The target is a DUF1048 domain-containing protein from Actinomycetes, possibly a single domain of it: MRNPIEYIVGDLEAKKQWREYKTRVKALPSAYRTAYKGLERYATIFGPVDHSDSMMNMFGDLVDLMERAAVDGHPVRDVVGEDPTDFMESFIDAYRGNGKSFVEKERFKLADSLDRAVAEQESRSAGEGGRQ

The starting binder is a nanobody, numbered sequentially along its chain: QVQLQESGGGLVQAGGSLRLSCAASERSLDLYTVGWFRQAPGREREFLAQINEFLGIIYYAESVKDRTTISRDNAKNTVYLEMNNLNADDTGIYFCAATLVLTKSPRENFRYWGQGTQVTVSS

Folding the sequences together gives this model.
Amino acid sequence: MRNPIEYIVGDLEAKKQWREYKTRVKALPSAYRTAYKGLERYATIFGPVDHSDSMMNMFGDLVDLMERAAVDGHPVRDVVGEDPTDFMESFIDAYRGNGKSFVEKERFKLADSLDRAVAEQESRSAGEGGRQ
Amino acid sequence: QVQLQESGGGLVQAGGSLRLSCAASERSLDLYTVGWFRQAPGREREFLAQINEFLGIIYYAESVKDRTTISRDNAKNTVYLEMNNLNADDTGIYFCAATLVLTKSPRENFRYWGQGTQVTVSS
Repeated sequence: MRNPIEYIVGDLEAKKQWREYKTRVKALPSAYRTAYKGLERYATIFGPVDHSDSMMNMFGDLVDLMERAAVDGHPVRDVVGEDPTDFMESFIDAYRGNGKSFVEKERFKLADSLDRAVAEQESRSAGEGGRQ
Repeated sequence: QVQLQESGGGLVQAGGSLRLSCAASERSLDLYTVGWFRQAPGREREFLAQINEFLGIIYYAESVKDRTTISRDNAKNTVYLEMNNLNADDTGIYFCAATLVLTKSPRENFRYWGQGTQVTVSS
């Protein structure tokens, strides 16, 4: 349960991403790291299990949030509020269904552009993809 | 920690539109959920809309979603509320609020509040 991403994403890239993620979590200030472990456990149990990319994006954004809040000097209570369960449910809900991070949206746009270029190349005998 | 300043209120004709601004000082709003609320005389404060640009999350109250747009200009550290087809029931004080607490639904847990700006709709 502490490593759900490894099950979903694939072998080498998932291991690298997971290791980098764990390093970032360990680097959080003590209070943030302690709170994060509880939030992470909650999200692993109750998080968006229908899409592996959603779980990776959620954990990436959660650690991004905690890093930024810690650098800005916010007490961790200000970030999670008085009801950490409500905080995590609201956070998780953003990733249910088609929720995507900014990075993932940009990756989709790139892949879509290349798919269109390949389709154009295949519909003609002309050379390389994409038109100018 | 976060100081919010609303602007753009005033007198508006019925059927017209408003565009309110919420500018933040001292801290960037990029991680914050920013919401707009209003309070008409004798009524409870009403949630209108909220945005969290970091996560790309926007929610509108059902009663106003057809005519309301919330948006953010990161370069100006400012959140905007636009509302069209105003009527007398839209008269009230409009408040900007911010919090790091994430929510899908309107919540009363917004920590930082502006002073409010008066909007008056005349016929």

Every structure and every effect on binding described here comes from computation, not experiment.

The first mutant combines L31I in CDR1 with T99G and R107A in CDR3. Of the old residues, only L31 has steady contacts, resting against target L65 and R68. These swaps may render the binder less potent, by prediction, than the parent, meaning the best design so far. No reliable binding pose emerges, so the responsible swap is unclear, and the parent stays.

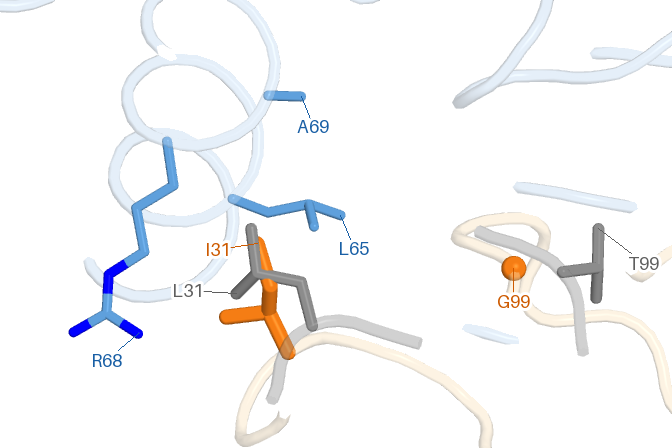
L31I and T99G are shown near target L65, R68 and A69, with old side chains gray, new ones orange and target residues blue. Dashes in these pictures mark polar contacts in a single prediction; the text goes by what most predictions agree on, which may be fewer bonds.

The next mutant pairs L31E with T103S, replacing that same leucine and a CDR3 threonine that grazes target S90. In the prediction, the pair seems to hurt binding. The mutant finds no convincing pose and is dropped. A charged glutamate may suit the nonpolar L65 poorly, though it is not tested alone.

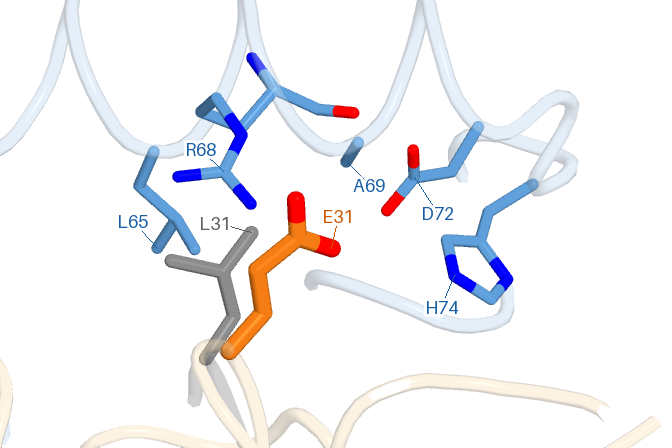
L31E is laid onto the parent's pose near target L65, R68, A69, D72 and H74.

R107A is now evaluated by itself, removing an arginine with no steady target contact. The result is predicted to be a far tighter binder, and it becomes the parent. A107 makes no steady contact either, but the pose shifts: binder T103 gains a hydrogen bond to target D86, while binder R27 loses one to the backbone of target D72. The benefit is presumably indirect, perhaps through how CDR3 settles.

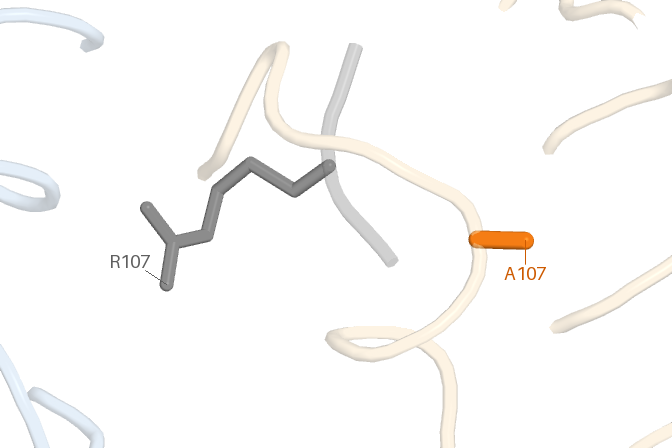
R107A is shown with the old binder laid onto the new pose and no target residue close enough to draw.

L31M comes with I57Y in CDR2. In the parent, L31 lies against target L65, R68 and A69, and I57 against target A94. The mutant is predicted to bind far less strongly and is discarded. Without a dependable pose, the cause is uncertain, though either the longer methionine or the bulky tyrosine could crowd the target helices.

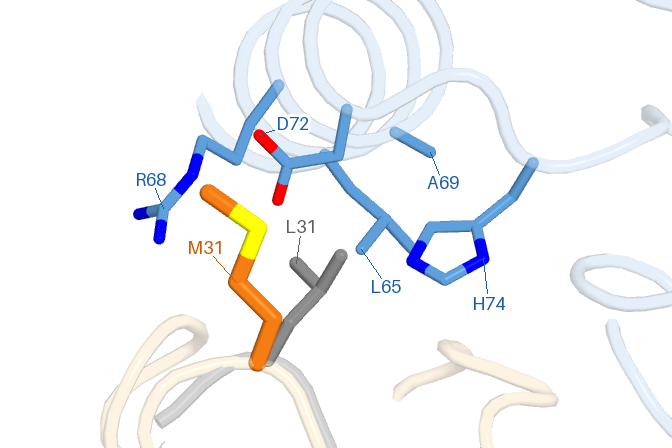
L31M is laid onto the parent's pose beside target L65, R68, A69, D72 and H74.

D30Y and E53M replace two acidic residues: D30 in CDR1 forms a salt bridge with target R68, and E53 in CDR2 brushes target F108. Together they push predicted binding downward, so the parent stands. Y30 lies against R68 but cannot pair with its charge, and M53 has no steady contact. The pose also shifts, breaking the bridge from binder R111 to target D78. Losing two charge pairs plausibly explains the decline.

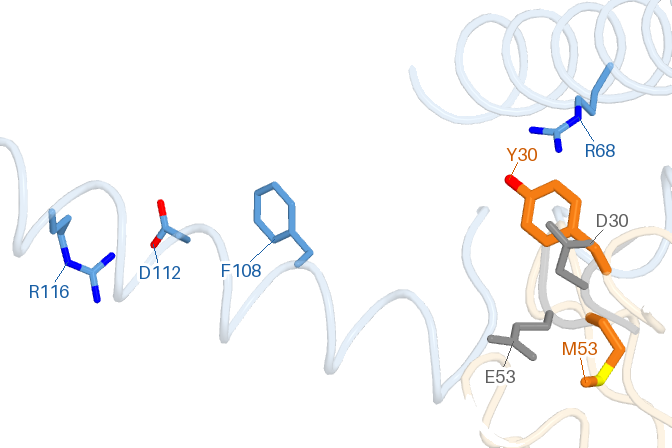
D30Y and E53M are shown with target R68, F108, D112 and R116.

L31I returns, joined by V101Q and L102I in CDR3. Beforehand, L31 touches target L65, R68 and A69, V101 touches V80, and L102 touches F87, S90 and F91. The computed outcome is a gain, and all three swaps are carried forward. I31 keeps R68 and A69, Q101 lies against G81, and I102 keeps all its partners. Isoleucine preserves nonpolar character with a different shape, but these similar contacts do not reveal which swap helps. Since L31I and R107A have now each appeared in an improved design, suspicion for the first mutant falls on T99G.

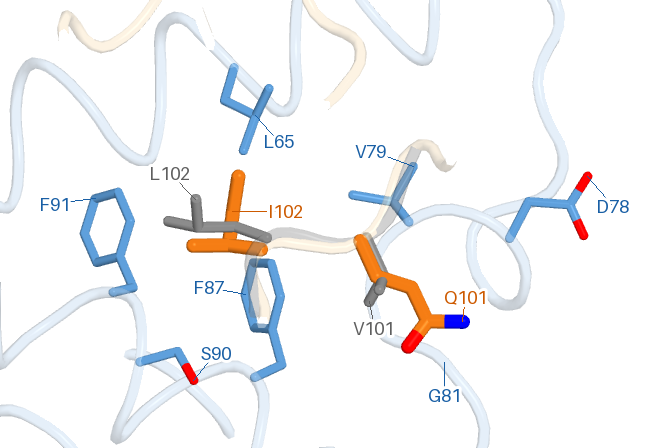
L102I and V101Q are shown among target L65, D78, V79, G81, F87, S90 and F91.

R111K alters the CDR3 residue that forms a salt bridge with target D78. It may render the binder less potent, according to the model, and is not kept. K111 retains the bridge, but the pose moves. Binder R27 trades target H74 for D72 and binder I57 leaves A94, while binder I31 reaches L65 and Y32 hydrogen-bonds to H74. Charge alone appears insufficient, so arginine's reach and broad tip may matter.

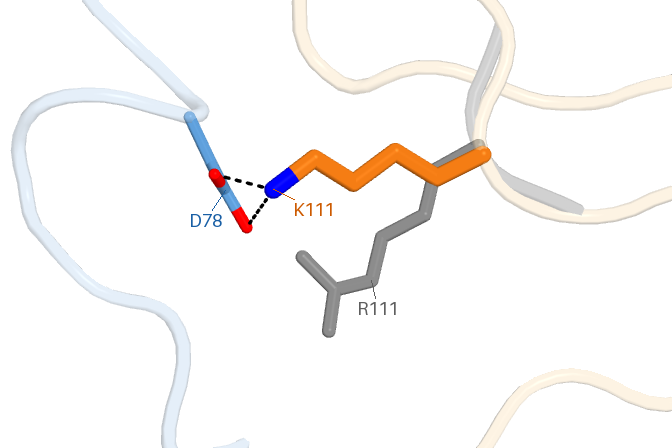
R111K is shown beside target D78, with the old binder laid onto the new pose.

E53N and I57T both lie in CDR2, where E53 now has no steady contact and I57 rests on target A94. The pair seems to help modelled binding, and this mutant becomes the parent. N53 still has no steady partner, and T57 only skims A94. In the shifted pose, binder R27 gives up packing against target H74 and forms a salt bridge with D72, binder I31 gains L65, and binder K104 loses its bridge to D93. Shedding a negative charge near an acidic surface may help, as may a smaller residue at 57, but the effects cannot be separated.

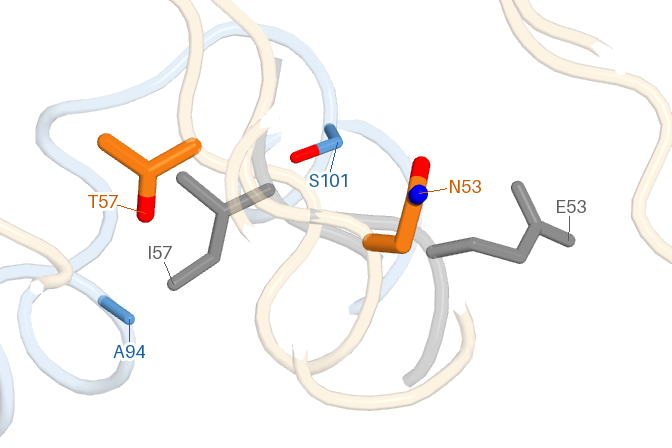
I57T and E53N are shown with target A94 and S101.

Next to be evaluated is L55F, at a CDR2 leucine nestled against target F91, A94 and Y95. The result is expected to be a far looser binder and is set aside. F55 touches the same three residues, but neighboring binder F54 loses contact with target D64. The ring probably takes more room than this nonpolar patch offers.

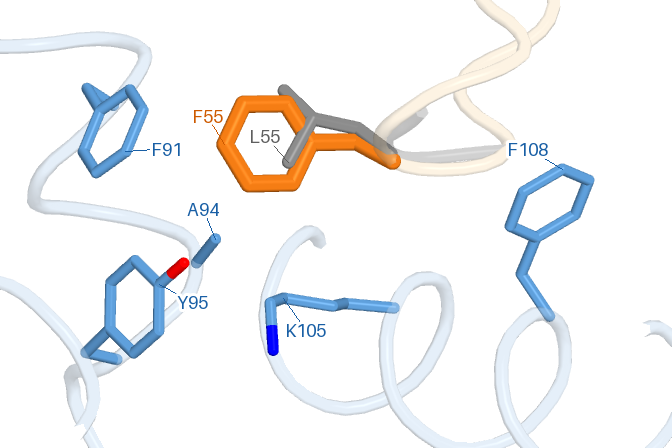
L55F is shown near target F91, A94, Y95, K105 and F108, with the old binder laid onto the new pose.

R27Y, I31N and G56Y are assessed together. R27 pairs with target D72, I31 contacts target L65, R68 and A69, and G56 in CDR2 has no steady partner. The mutant binds far less strongly in the prediction, so the parent remains. Y27 lies against H74, and N31 hydrogen-bonds to R68 but loses L65 and A69. Y56 reaches target K105, F108 and K109 and hydrogen-bonds to D112. The binder shifts, with its D30 exchanging target R68 for R116, its Y32 leaving H74 and its F54 leaving F91. The new contacts apparently fail to make up for those surrendered.

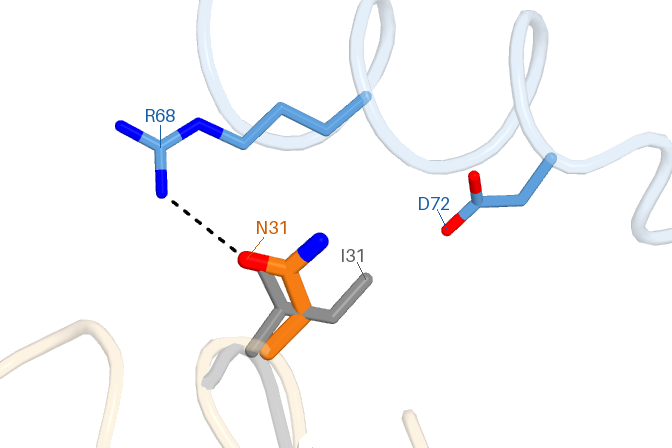
I31N is shown by target R68 and D72, with the old binder laid onto the new pose.

F54L, L55I and L100A change three nonpolar residues. F54 spans target D61, D64, L65, R68 and F91, L55 meets F91, A94 and Y95, and L100 in CDR3 meets H74, D78 and V79. The swaps push predicted binding sharply downward and are rejected. No trustworthy pose is found. Shrinking two well-packed side chains may leave gaps, although no single swap can be blamed.

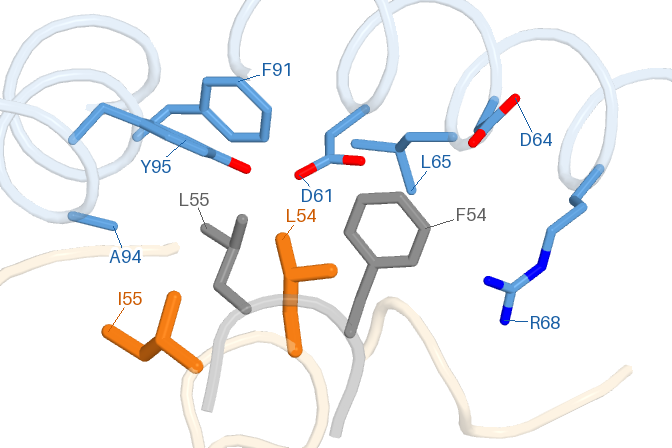
F54L and L55I are shown with target D61, D64, L65, R68, F91, A94 and Y95.

L100Y changes only the leucine lying against target H74, D78 and V79. The computed outcome is a large loss, and leucine stays. Y100 touches and hydrogen-bonds to H74 but gives up D78 and V79, while binder I31 loses target A69. The long, flat side chain seems unable to sit where leucine does.

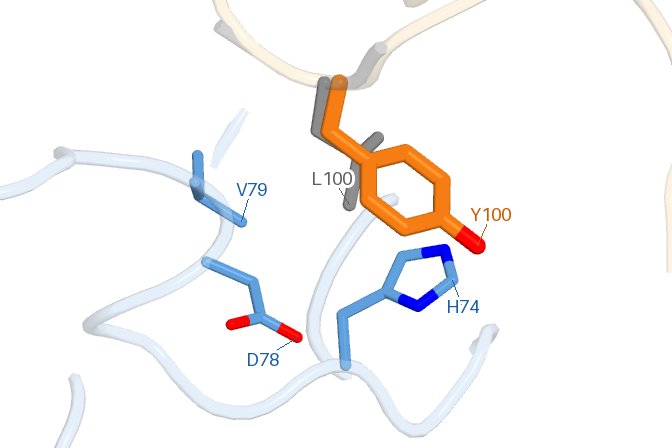
L100Y is shown with target H74, D78 and V79.

T103I replaces a threonine resting against target D86. It may leave the binder about as potent as the parent, by prediction, and is not adopted. I103 rests against D86 too, suggesting that the hydroxyl is dispensable in this pose.

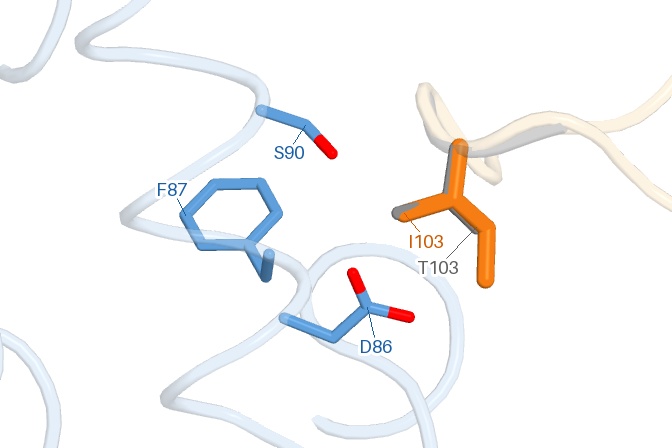
T103I is shown with target D86, F87 and S90.

G56L is paired with L100F. G56 lacks a steady contact, whereas L100 touches target H74, D78 and V79. In the model, the pair seems to hurt binding severely, and the parent is retained. L56 reaches target K105, F108 and K109, while F100 keeps H74 and V79 but loses D78. This fits the idea that rings suit position 100 poorly, though replacing the flexible glycine may also contribute.

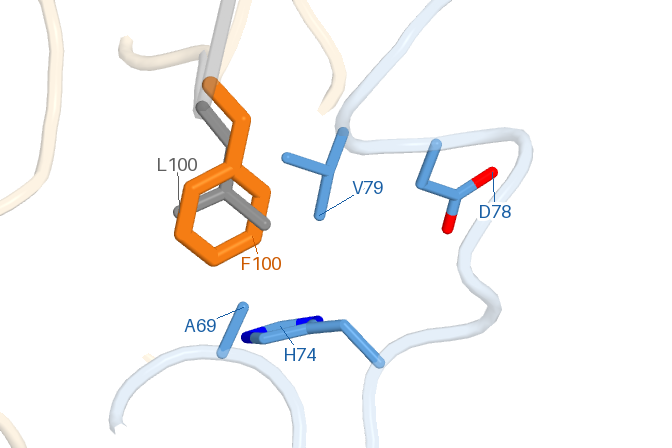
L100F is shown near target A69, H74, D78 and V79, with the old binder laid onto the new pose.

R27H is evaluated at the CDR1 arginine that forms a salt bridge with target D72. The mutant is predicted to be about as tight a binder as the parent, which stays. H27 has no steady contact, so that bridge probably contributes little.

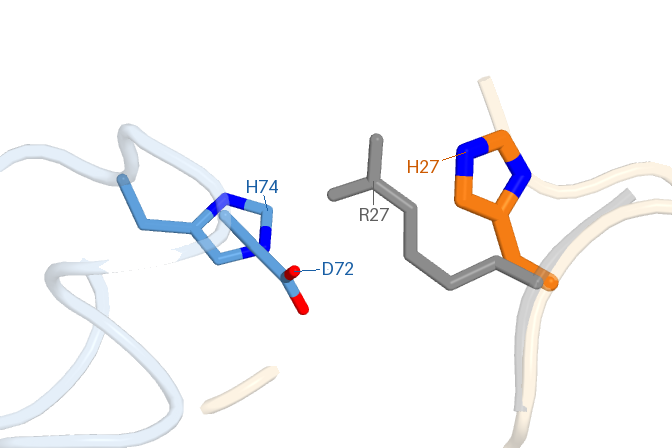
R27H is shown with target D72 and H74.

The best design carries L31I, E53N, I57T, V101Q, L102I and R107A, and is predicted to bind far better than the start, with a confidently modelled interface: QVQLQESGGGLVQAGGSLRLSCAASERSLDIYTVGWFRQAPGREREFLAQINNFLGTIYYAESVKDRTTISRDNAKNTVYLEMNNLNADDTGIYFCAATLQITKSPAENFRYWGQGTQVTVSS

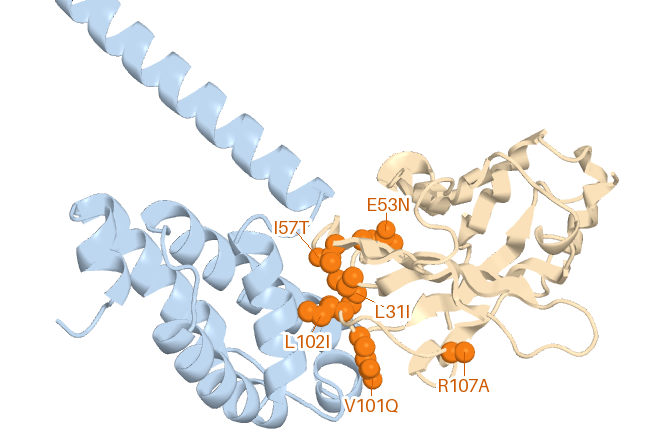
The final complex shows the target in pale blue, the binder in pale orange and the changed side chains as orange spheres.

For this target, the predictions favor closely fitted nonpolar side chains against a largely helical surface. Binder I31 covers target L65, R68 and A69, and F54 stretches from D61 to F91. Binder L55 fits target F91, A94 and Y95, L100 fits H74, D78 and V79, and I102 fits F87, S90 and F91. Around these, the favored polar contacts are an acid at binder position 30 for target R68, arginine rather than lysine at 111 for target D78, and Y32 hydrogen-bonding to target H74. Alanine is preferred to arginine at binder position 107, while 27 and 103 tolerate some change.

The clearest things to avoid are aromatic rings at binder positions 55 and 100. With less certainty, because these swaps came in groups, the predictions also disfavor polar residues at 31, smaller ones at 54 and 100, and bulky replacements for G56.